A tryptophan on a β-strand, flanked by an isoleucine and a leucine, marks the site on this endonuclease/exonuclease/phosphatase, and acidic side chains lie around it. The binder is a 124-residue nanobody, numbered sequentially along its chain. All structures and effects on binding here are computed rather than measured, and may be mistaken.

Target sequence: MSDFTVMSFNLRYPAMDGHPVAERLPVAAELISAAHPHLIGTQEGELDQLEKLIELLPDEYIWLGEGHSGGNAGEFTAIICDSSRFEVETVDISWLSETPETVASESWGVSHARTLTTVDFTDLESGRRLRLLNTHLDHKSERARLESAKIMAETIAEVAVPCVITGDFNVATGAPVYEYFTSELGLTDTAVAAPGEDIGTFHRYRGPKAGEPRIDWILTTKGLETVSTRIDTFNVDGTYPSDHFPVEATLRWADDVVA

Starting nanobody: QVQLQESGGGLVQAGGSLRLSCTTSGFGRGVYVMSWFRQAPGEEREFVGAILWLGRSTDYADSVKGRFTISRDNAKNTFYLQMNSLKTEDTAVYYCAKGSRLTRMRLEESYDYWGQGTQVTVSS

Modelled complex:
């Protein structure tokens, strides 16, 4: 059975910051096409941006999600998936709040509504199932980040299949939410299991810099081995696809869960 | 541009069957919810059933569960409502709808695009 690649990619919303989507989206598409990830957790993309991105990708890629303001509105924690390798079984979009079923609900002093996208997949090569969780945690409220992680822990606990967690967590490793995931829940940080580049993930269009913190992570539960990781610094003549680098992890089904 | 066109309505006797079609165009490669709603004269539009684009998750109103089935033909870009064991209470205009809210499938407000409707009349 072949390994598969997961990516976490904060796409940067269409900000008026001198880096227009029209210039960087083709670079994002080239990055994705070259890396050939099978599952992508994205953050910050808006509807028009996501629709245009998918048109630039190979035909096997599909996408799904809901905006943080409900429906098509606001920033998405959207999933892009290689449908020739993974089949979508179920999709859930919830708000990281005390009332997760209430559209656009907020709690704990967040800067804006935050979504959790949860997708159950079947790996078409092996017939095995996994659950992918993708989110973008609040940058302002530590309480919101911790309470959000508890909701995610419940979502992980709902299933017996391995889970993969992608996201922009807005804090460095070693922060309380990181310790909750890795120490209390026992999740594997793929970048610790198979270390790659020693650079930060939030580069602000300035390019790679050693020793900067990672705020974008890919975490796994038991049942998956981390083969390799990468912080993808691809750019075209200094044009970066986003102010974040994508994080990639190549994963393998663990031998003792192989049927 | 997104377009939805219902067809297949008509007159049918109680206990009979009918299959409605919703032909779609202008959809991207994104995942969405497709649903059927119906509206009887003088009543509010009510949820009939919904299906995720990939056809794996469905939900039906209690009044039609076990009698109605939503399905999809990817090759034809068409969604179907198979209606069996029809009752006079099923008489209504039937609408297909497309929405982006993946978890609130029973609410009209979750749907951004609607067809024009097709009349189903069930006679006793």
């Amino acid at each position: 059975m072949s390994d598969f690649t997961v990516m976490s990619f904060n796409l940067r919303y269409p900000a008026m910051d001198g880096h227009p989507v029209a210039e960087r989206l083709p670079v994002a598409a080239e990055l994705i096409s070259a890396a050939h990830p099978h599952l992508i957790g994205t953050q910050e993309g808006e509807l028009d941006q996501l629709e245009k991105l998918i048109e630039l990708l190979p035909d096997e890629y599909i996408w799904l999600g809901e905006g943080h303001s409900g429906g098509n509105a606001g920033e998405f924690t959207a999933i892009i998936c290689d449908s020739s390798r993974f089949e979508v079984e179920t999709v859930d979009i919830s708000w990281l709040s005390e009332t997760p079923e209430t559209v656009a609900s907020e709690s704990w002093g967040v800067s804006h509504a935050r979504t959790l996208t949860t997708v159950d997949f079947t790996d078409l090569e092996s017939g095995r199932r996994l659950r992918l969780l993708n989110t973008h945690l609040d940058h302002k409220s530590e309480r919101a980040r911790l309470e959000s992680a508890k909701i995610m822990a419940e979502t992980i606990a709902e299933v017996a299949v391995p889970c993969v967690i992608t996201g922009d967590f807005n804090v460095a490793t070693g922060a309380p939410v990181y310790e909750y995931f890795t120490s209390e829940l026992g999740l594997t940080d793929t970048a610790v299991a198979a270390p790659g580049e020693d650079i930060g993930t939030f580069h602000r269009y300035r390019g790679p810099k050693a020793g900067e913190p990672r705020i974008d992570w890919i975490l796994t539960t038991k049942g998956l081995e981390t083969v390799s990781t990468r912080i993808d610094t691809f750019n075209v003549d200094g044009t970066y696809p986003s102010d974040h680098f994508p994080v990639e992890a190549t994963l393998r089904w663990a031998d003792d869960v192989v049927a | 541009q997104v377009q939805l066109q219902e067809s297949g309505g008509g007159l049918v006797q109680a206990g009979g069957s009918l299959r409605l079609s919703c032909t779609t165009s202008g959809f991207g490669r994104g995942v969405y919810v497709m649903s059927w709603f119906r509206q009887a004269p003088g009543e509010e539009r009510e949820f009939v059933g919904a299906i995720l684009w990939l056809g794996r998750s469905t939900d039906y109103a209690d009044s039609v569960k076990g009698r109605f089935t939503i399905s999809r033909d990817n090759a034809k870009n068409t969604f179907y409502l198979q209606m069996n064991s029809l009752k006079t209470e099923d008489t209504a205009v039937y609408y297909c709808a497309k929405g982006s809210r993946l978890t609130r499938m029973r609410l009209e407000e979750s749907y951004d695009y609607w067809g024009q409707g097709t009349q189903v009349t069930v006679s006793s």

In the starting model, CDR1 places Arg29 against the target's Asp59 and nearby backbone, and Val31 beside the tryptophan, Trp63. From CDR2, Arg56 pairs with the target's Glu87 and Glu89, while CDR3 covers the target strand from Val91 to Ile93 and adjacent loops. Each step mutates the best design so far, called the parent.

The first step changes glycine 30 to serine and leucine 54 to asparagine, and the pair is favored by the calculation. Ser30 rests on the target's Trp63, which glycine only grazes, while position 54 trades a faint contact with the target's Val88 for one with Glu87. The binder's Trp53 settles against Val88, and CDR3 loses some packing. Neither mutation can be credited alone, and both are carried forward.

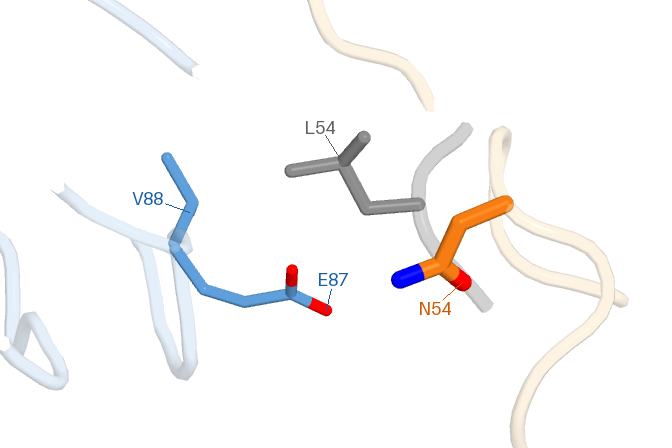
Leucine 54 to asparagine near Glu87 and Val88, with the old side chain gray, the new one orange and target residues blue. In every panel, a dashed line is a polar contact in that particular model; the description keeps to bonds found in a majority of the models.

Changing tyrosine 113 to asparagine in CDR3 is predicted to stabilize the complex. The tyrosine lies against the target's Asn72 and hydrogen-bonds to it, whereas the shorter asparagine has no lasting partner. The binder's Ser30 also slips off Trp63. These lost contacts do not explain the gain, but the variant becomes the parent.

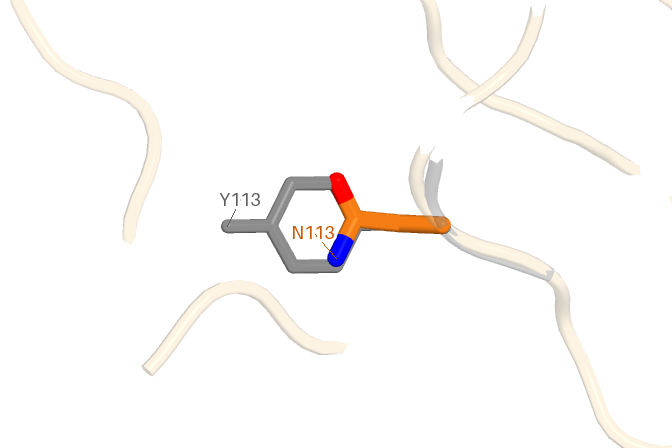
Tyrosine 113 to asparagine, with the old binder overlaid on the new pose and no target residue near enough to draw.

Next, arginine 104 to phenylalanine ranks far worse. In the current parent, this CDR3 arginine forms a salt bridge with the target's Glu66 and leans on its Val103. Phenylalanine could supply packing but cannot pair with a carboxylate, so the lost charge is a plausible cause. The variant cannot be placed reliably on the target, leaving its contacts unknown.

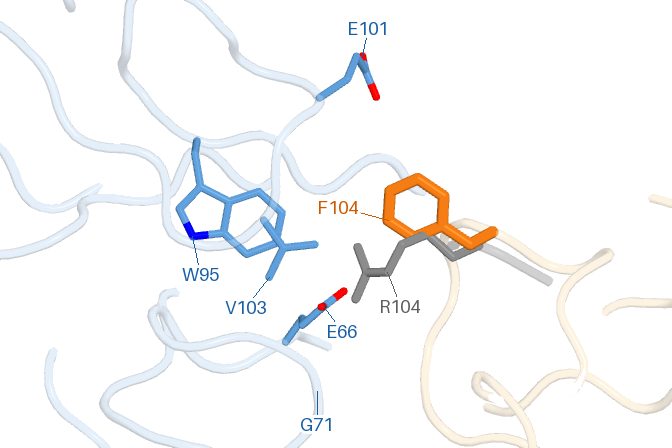
Arginine 104 to phenylalanine among the target's Glu66, Trp95, Glu101 and Val103.

In CDR1, arginine 29 to tyrosine is strongly disfavored by the calculation. The arginine donates hydrogen bonds to the target backbone at Ile54, Leu57 and Pro58, where a helix gives way to a loop, and makes a salt bridge with Asp59. A guanidinium group suits such a cluster of oxygens. Tyrosine's hydroxyl probably cannot replace that network, and no dependable binding geometry emerges.

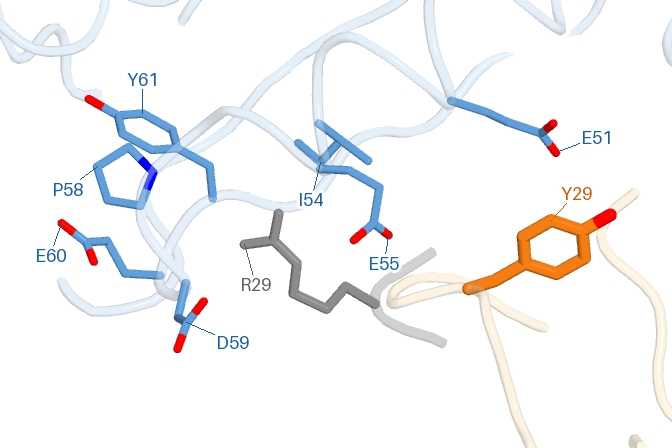
Arginine 29 to tyrosine, overlaid on the parent's pose, near the target's Ile54, Pro58 and Asp59.

Combining arginine 56 to isoleucine with threonine 103 to tyrosine puts the design far behind in the prediction. The parent's Arg56 lies along the target's Glu87 and pairs with Glu89, while its Thr103 hydrogen-bonds to Glu66 and touches Asp92. The variant's position on the target is uncertain. Either lost charge in CDR2 or added bulk in CDR3 could be responsible.

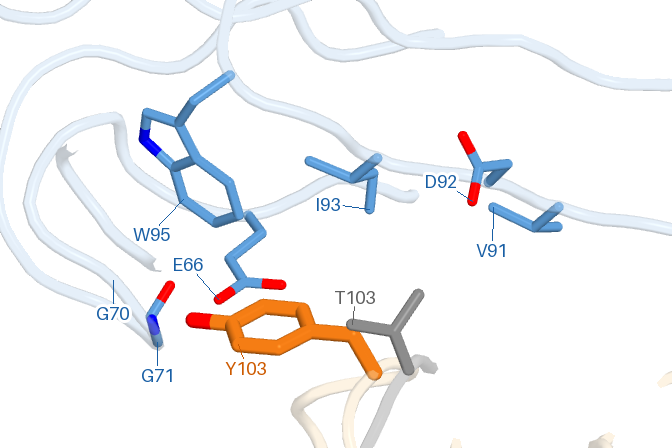
Threonine 103 to tyrosine, superimposed on the parent's pose, beside the target's Glu66, Asp92 and Ile93.

Arginine 29 to lysine, made together with valine 31 to isoleucine, is predicted to destabilize the complex. Lysine still touches the target's Asp59 but makes neither the salt bridge nor the backbone hydrogen bonds, suggesting that charge alone cannot reproduce arginine's fit. Ile31 meets the target's Ile62 and Leu64 just as valine does. This step cannot divide the penalty between the mutations.

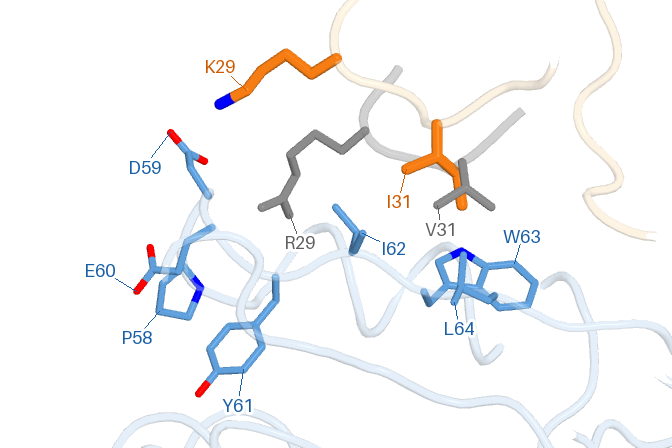
Arginine 29 to lysine and valine 31 to isoleucine along the target segment from Pro58 to Leu64.

The next step joins arginine 29 to tyrosine, arginine 101 to histidine and arginine 104 to methionine, and the result ranks far worse. In the parent, Arg29 and Arg104 hold their salt bridges, and Arg101 lies against the target's Glu66 and Gly71. Removing so much positive charge opposite an acidic surface is a likely cause, although there is no trustworthy model of the new interface to inspect.

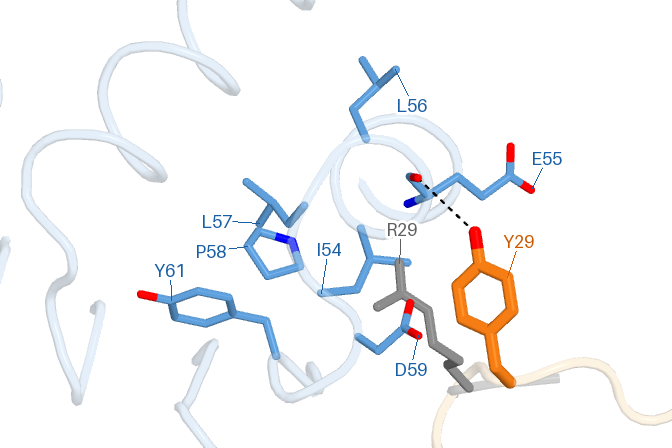
Arginine 29 to tyrosine, facing the target's Ile54, Leu57, Pro58 and Asp59.

With leucine 102 to isoleucine, the design comes out behind in the prediction. Either side chain reaches from CDR3 to the target's Val91, so the contacts offer no clear explanation. Isoleucine branches closer to the backbone, which may suit this loop less well. Leucine stays.

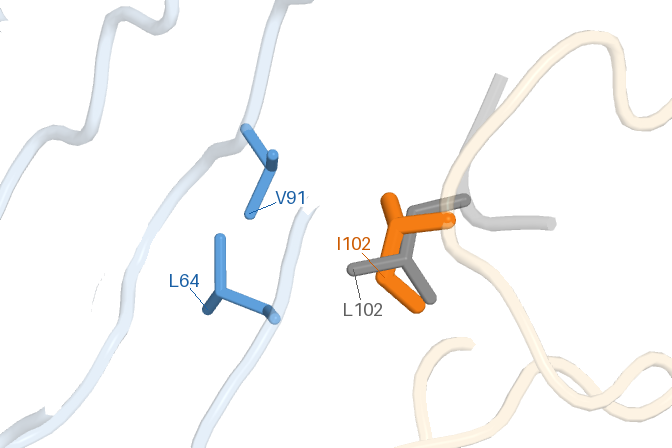
Leucine 102 to isoleucine beside the target's Leu64 and Val91.

Valine 31 to isoleucine, now on its own, is disfavored by the calculation. Packing against the target's Ile62 and Leu64 persists, but the binder's Arg29 loses its salt bridge to Asp59. The extra carbon finds no new partner and may nudge CDR1 out of position. This mutation could therefore account for some of the earlier penalty seen alongside Lys29.

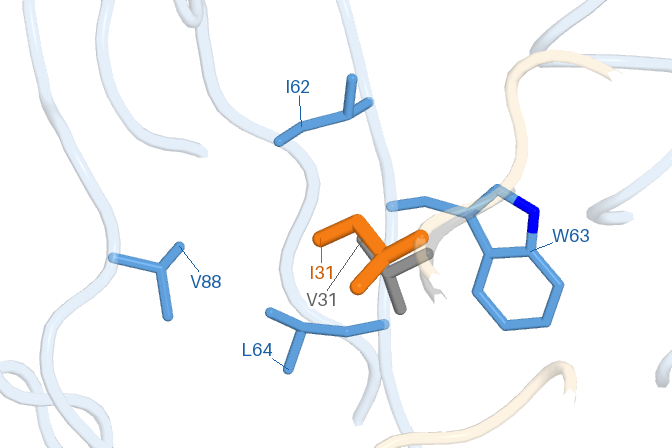
Valine 31 to isoleucine with the target's Ile62, Trp63, Leu64 and Val88.

Mutating arginine 56 to tyrosine is predicted to destabilize the complex greatly. Arginine offers the target's Glu87 and Glu89 a flexible chain with a positive tip, whereas tyrosine brings a large, neutral ring. The variant finds no convincing placement, so a mismatch of shape and charge remains an inference.

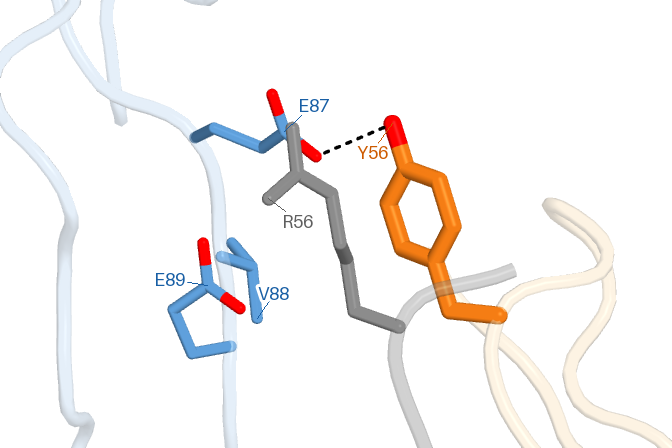
Arginine 56 to tyrosine opposite the target's Glu87, Val88 and Glu89.

Valine 31 to alanine, arginine 56 to histidine and threonine 103 to asparagine together come out ahead in the prediction. Ala31 gives up the target's Ile62, keeps Leu64 and forms a main-chain hydrogen bond with Trp63. The binder's Arg29 also bonds to the Trp63 backbone, and Ser30 regains its packing there, as though a smaller residue lets the loop draw closer.

His56 replaces the salt bridge with hydrogen bonds to the target's Glu87 and Glu89, while the binder's Asn54 loses its bond to Glu87. Asn103 exchanges a hydrogen bond to the target's Glu66 for bonds to Asp92 and the backbone of Ile93. The individual effects are not separated, and all three mutations enter the parent.

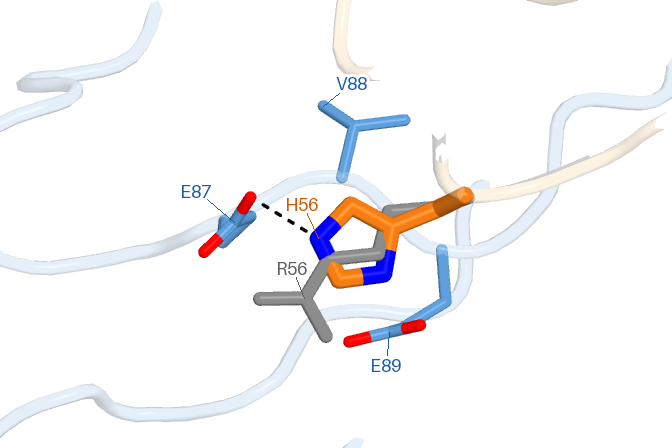
Arginine 56 to histidine beside the target strand from Glu87 to Glu89.

From this parent, alanine 31 to leucine ranks far worse. Leucine retains the main-chain bond to the target's Trp63 and extends its packing to Ile62 and Val88. Elsewhere on the binder, however, Arg29 loses its salt bridge, Asn54 its bond to the Val88 backbone, and His56 its packing against Glu87. The added bulk appears to gain local contact at the expense of the surrounding polar residues.

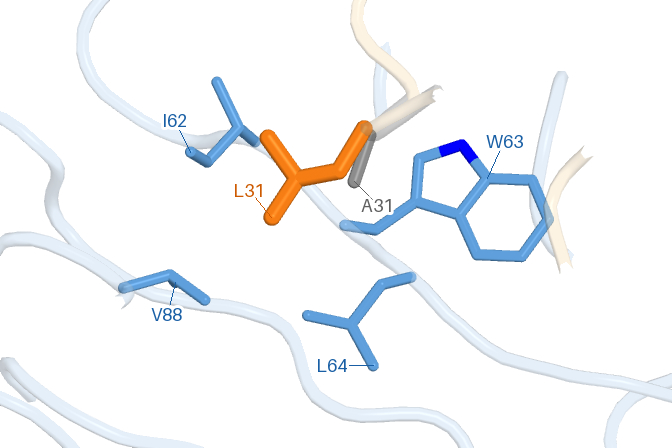
Alanine 31 to leucine amid the target's Ile62, Trp63, Leu64 and Val88.

Serine 30 to isoleucine leaves the prediction essentially unchanged. Both residues rest against the target's Trp63, and the larger hydrophobic group adds no other partner. This position seems more tolerant of size than its neighbor at 31. The parent keeps serine.

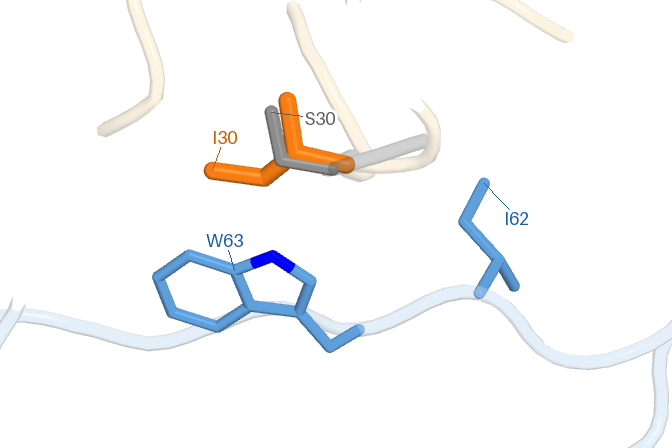
Serine 30 to isoleucine next to the target's Ile62 and Trp63.

Leucine 52 to glutamate, in CDR2, is heavily disfavored by the calculation. Leucine only brushes the target's Glu89, and glutamate makes no persistent contact. The binder's Asn54 and His56 lose hydrogen bonds to Val88 and Glu89, respectively, although its Arg101 gains a salt bridge to Glu66. Repulsion between the new carboxylate and the acidic strand may be unsettling CDR2.

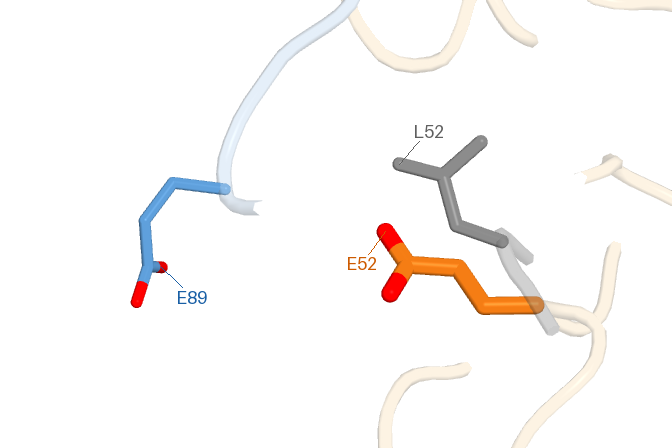
Leucine 52 to glutamate near the target's Glu89.

Returning histidine 56 to arginine ranks better. Arginine lies along both target glutamates and restores the salt bridge with Glu89, while the binder's Asn54 gains packing and a hydrogen bond at Glu87. Its reach and full charge probably suit this strand better than histidine's ring. The earlier triple mutation thus likely owes its gain to Ala31, Asn103 or both. Arg56 is carried forward.

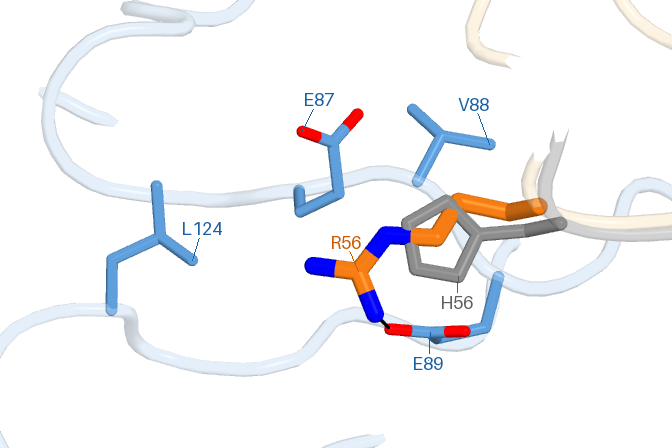
Histidine 56 to arginine with the target's Glu87, Val88, Glu89 and Leu124.

Reverting alanine 31 to valine and asparagine 113 to tyrosine comes out behind in the prediction. Valine adds packing against the target's Ile62 and Val88, and tyrosine recovers its hydrogen bond to Asn72. The nanobody shifts, gaining salt bridges to Glu55 and Glu87, but its Arg29 loses the bond to Pro58 and its Asn54 leaves Glu87. The result fits a preference for a small residue at 31, though neither mutation is isolated.

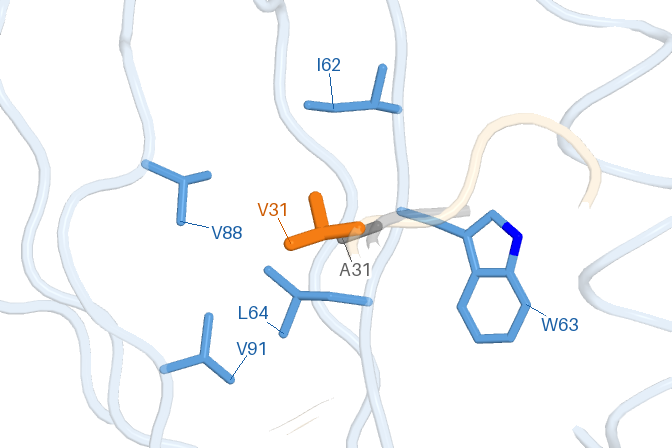
Alanine 31 to valine near the target's Ile62, Trp63, Leu64 and Val88.

The best design overall carries glycine 30 to serine, valine 31 to alanine, leucine 54 to asparagine, threonine 103 to asparagine and tyrosine 113 to asparagine. It ranks far better than the start, and its interface is predicted with moderate confidence.

Final nanobody: QVQLQESGGGLVQAGGSLRLSCTTSGFGRSAYVMSWFRQAPGEEREFVGAILWNGRSTDYADSVKGRFTISRDNAKNTFYLQMNSLKTEDTAVYYCAKGSRLNRMRLEESYDNWGQGTQVTVSS

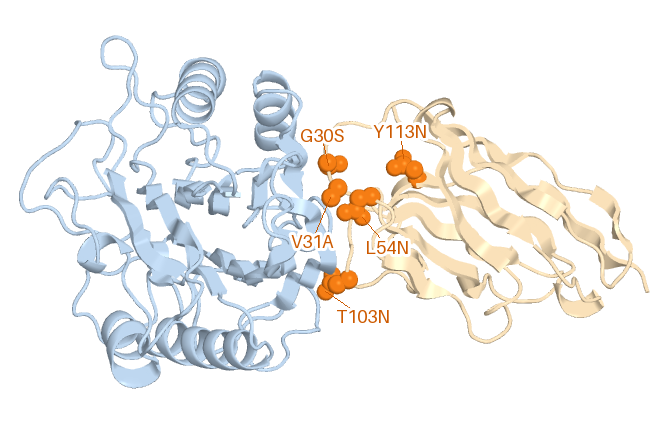
The final complex, with the target pale blue, the binder pale orange and side chains that differ from the start as orange spheres.

Against this target, the predictions favor arginines facing the acidic patches around a closely fitted hydrophobic center. The binder's Arg29 engages Asp59 and the neighboring backbone, Arg56 meets Glu87 and Glu89, and Arg104 pairs with Glu66. Between them, the preferred binder has a small residue at 31, bonded through its main chain to the target's Trp63, with Trp53 and Leu102 covering the target's Ile62, Leu64, Val88 and Val91. Asparagines at binder positions 54 and 103 supply hydrogen bonds, though neither is tested alone. Position 30 accepts serine or isoleucine, and 113 does better with asparagine than tyrosine.

The predictions argue against aromatic replacements for those arginines, larger side chains at 31, isoleucine at 102 and a negative charge at 52. Extra packing is not favored where it comes at the cost of the polar contacts around it.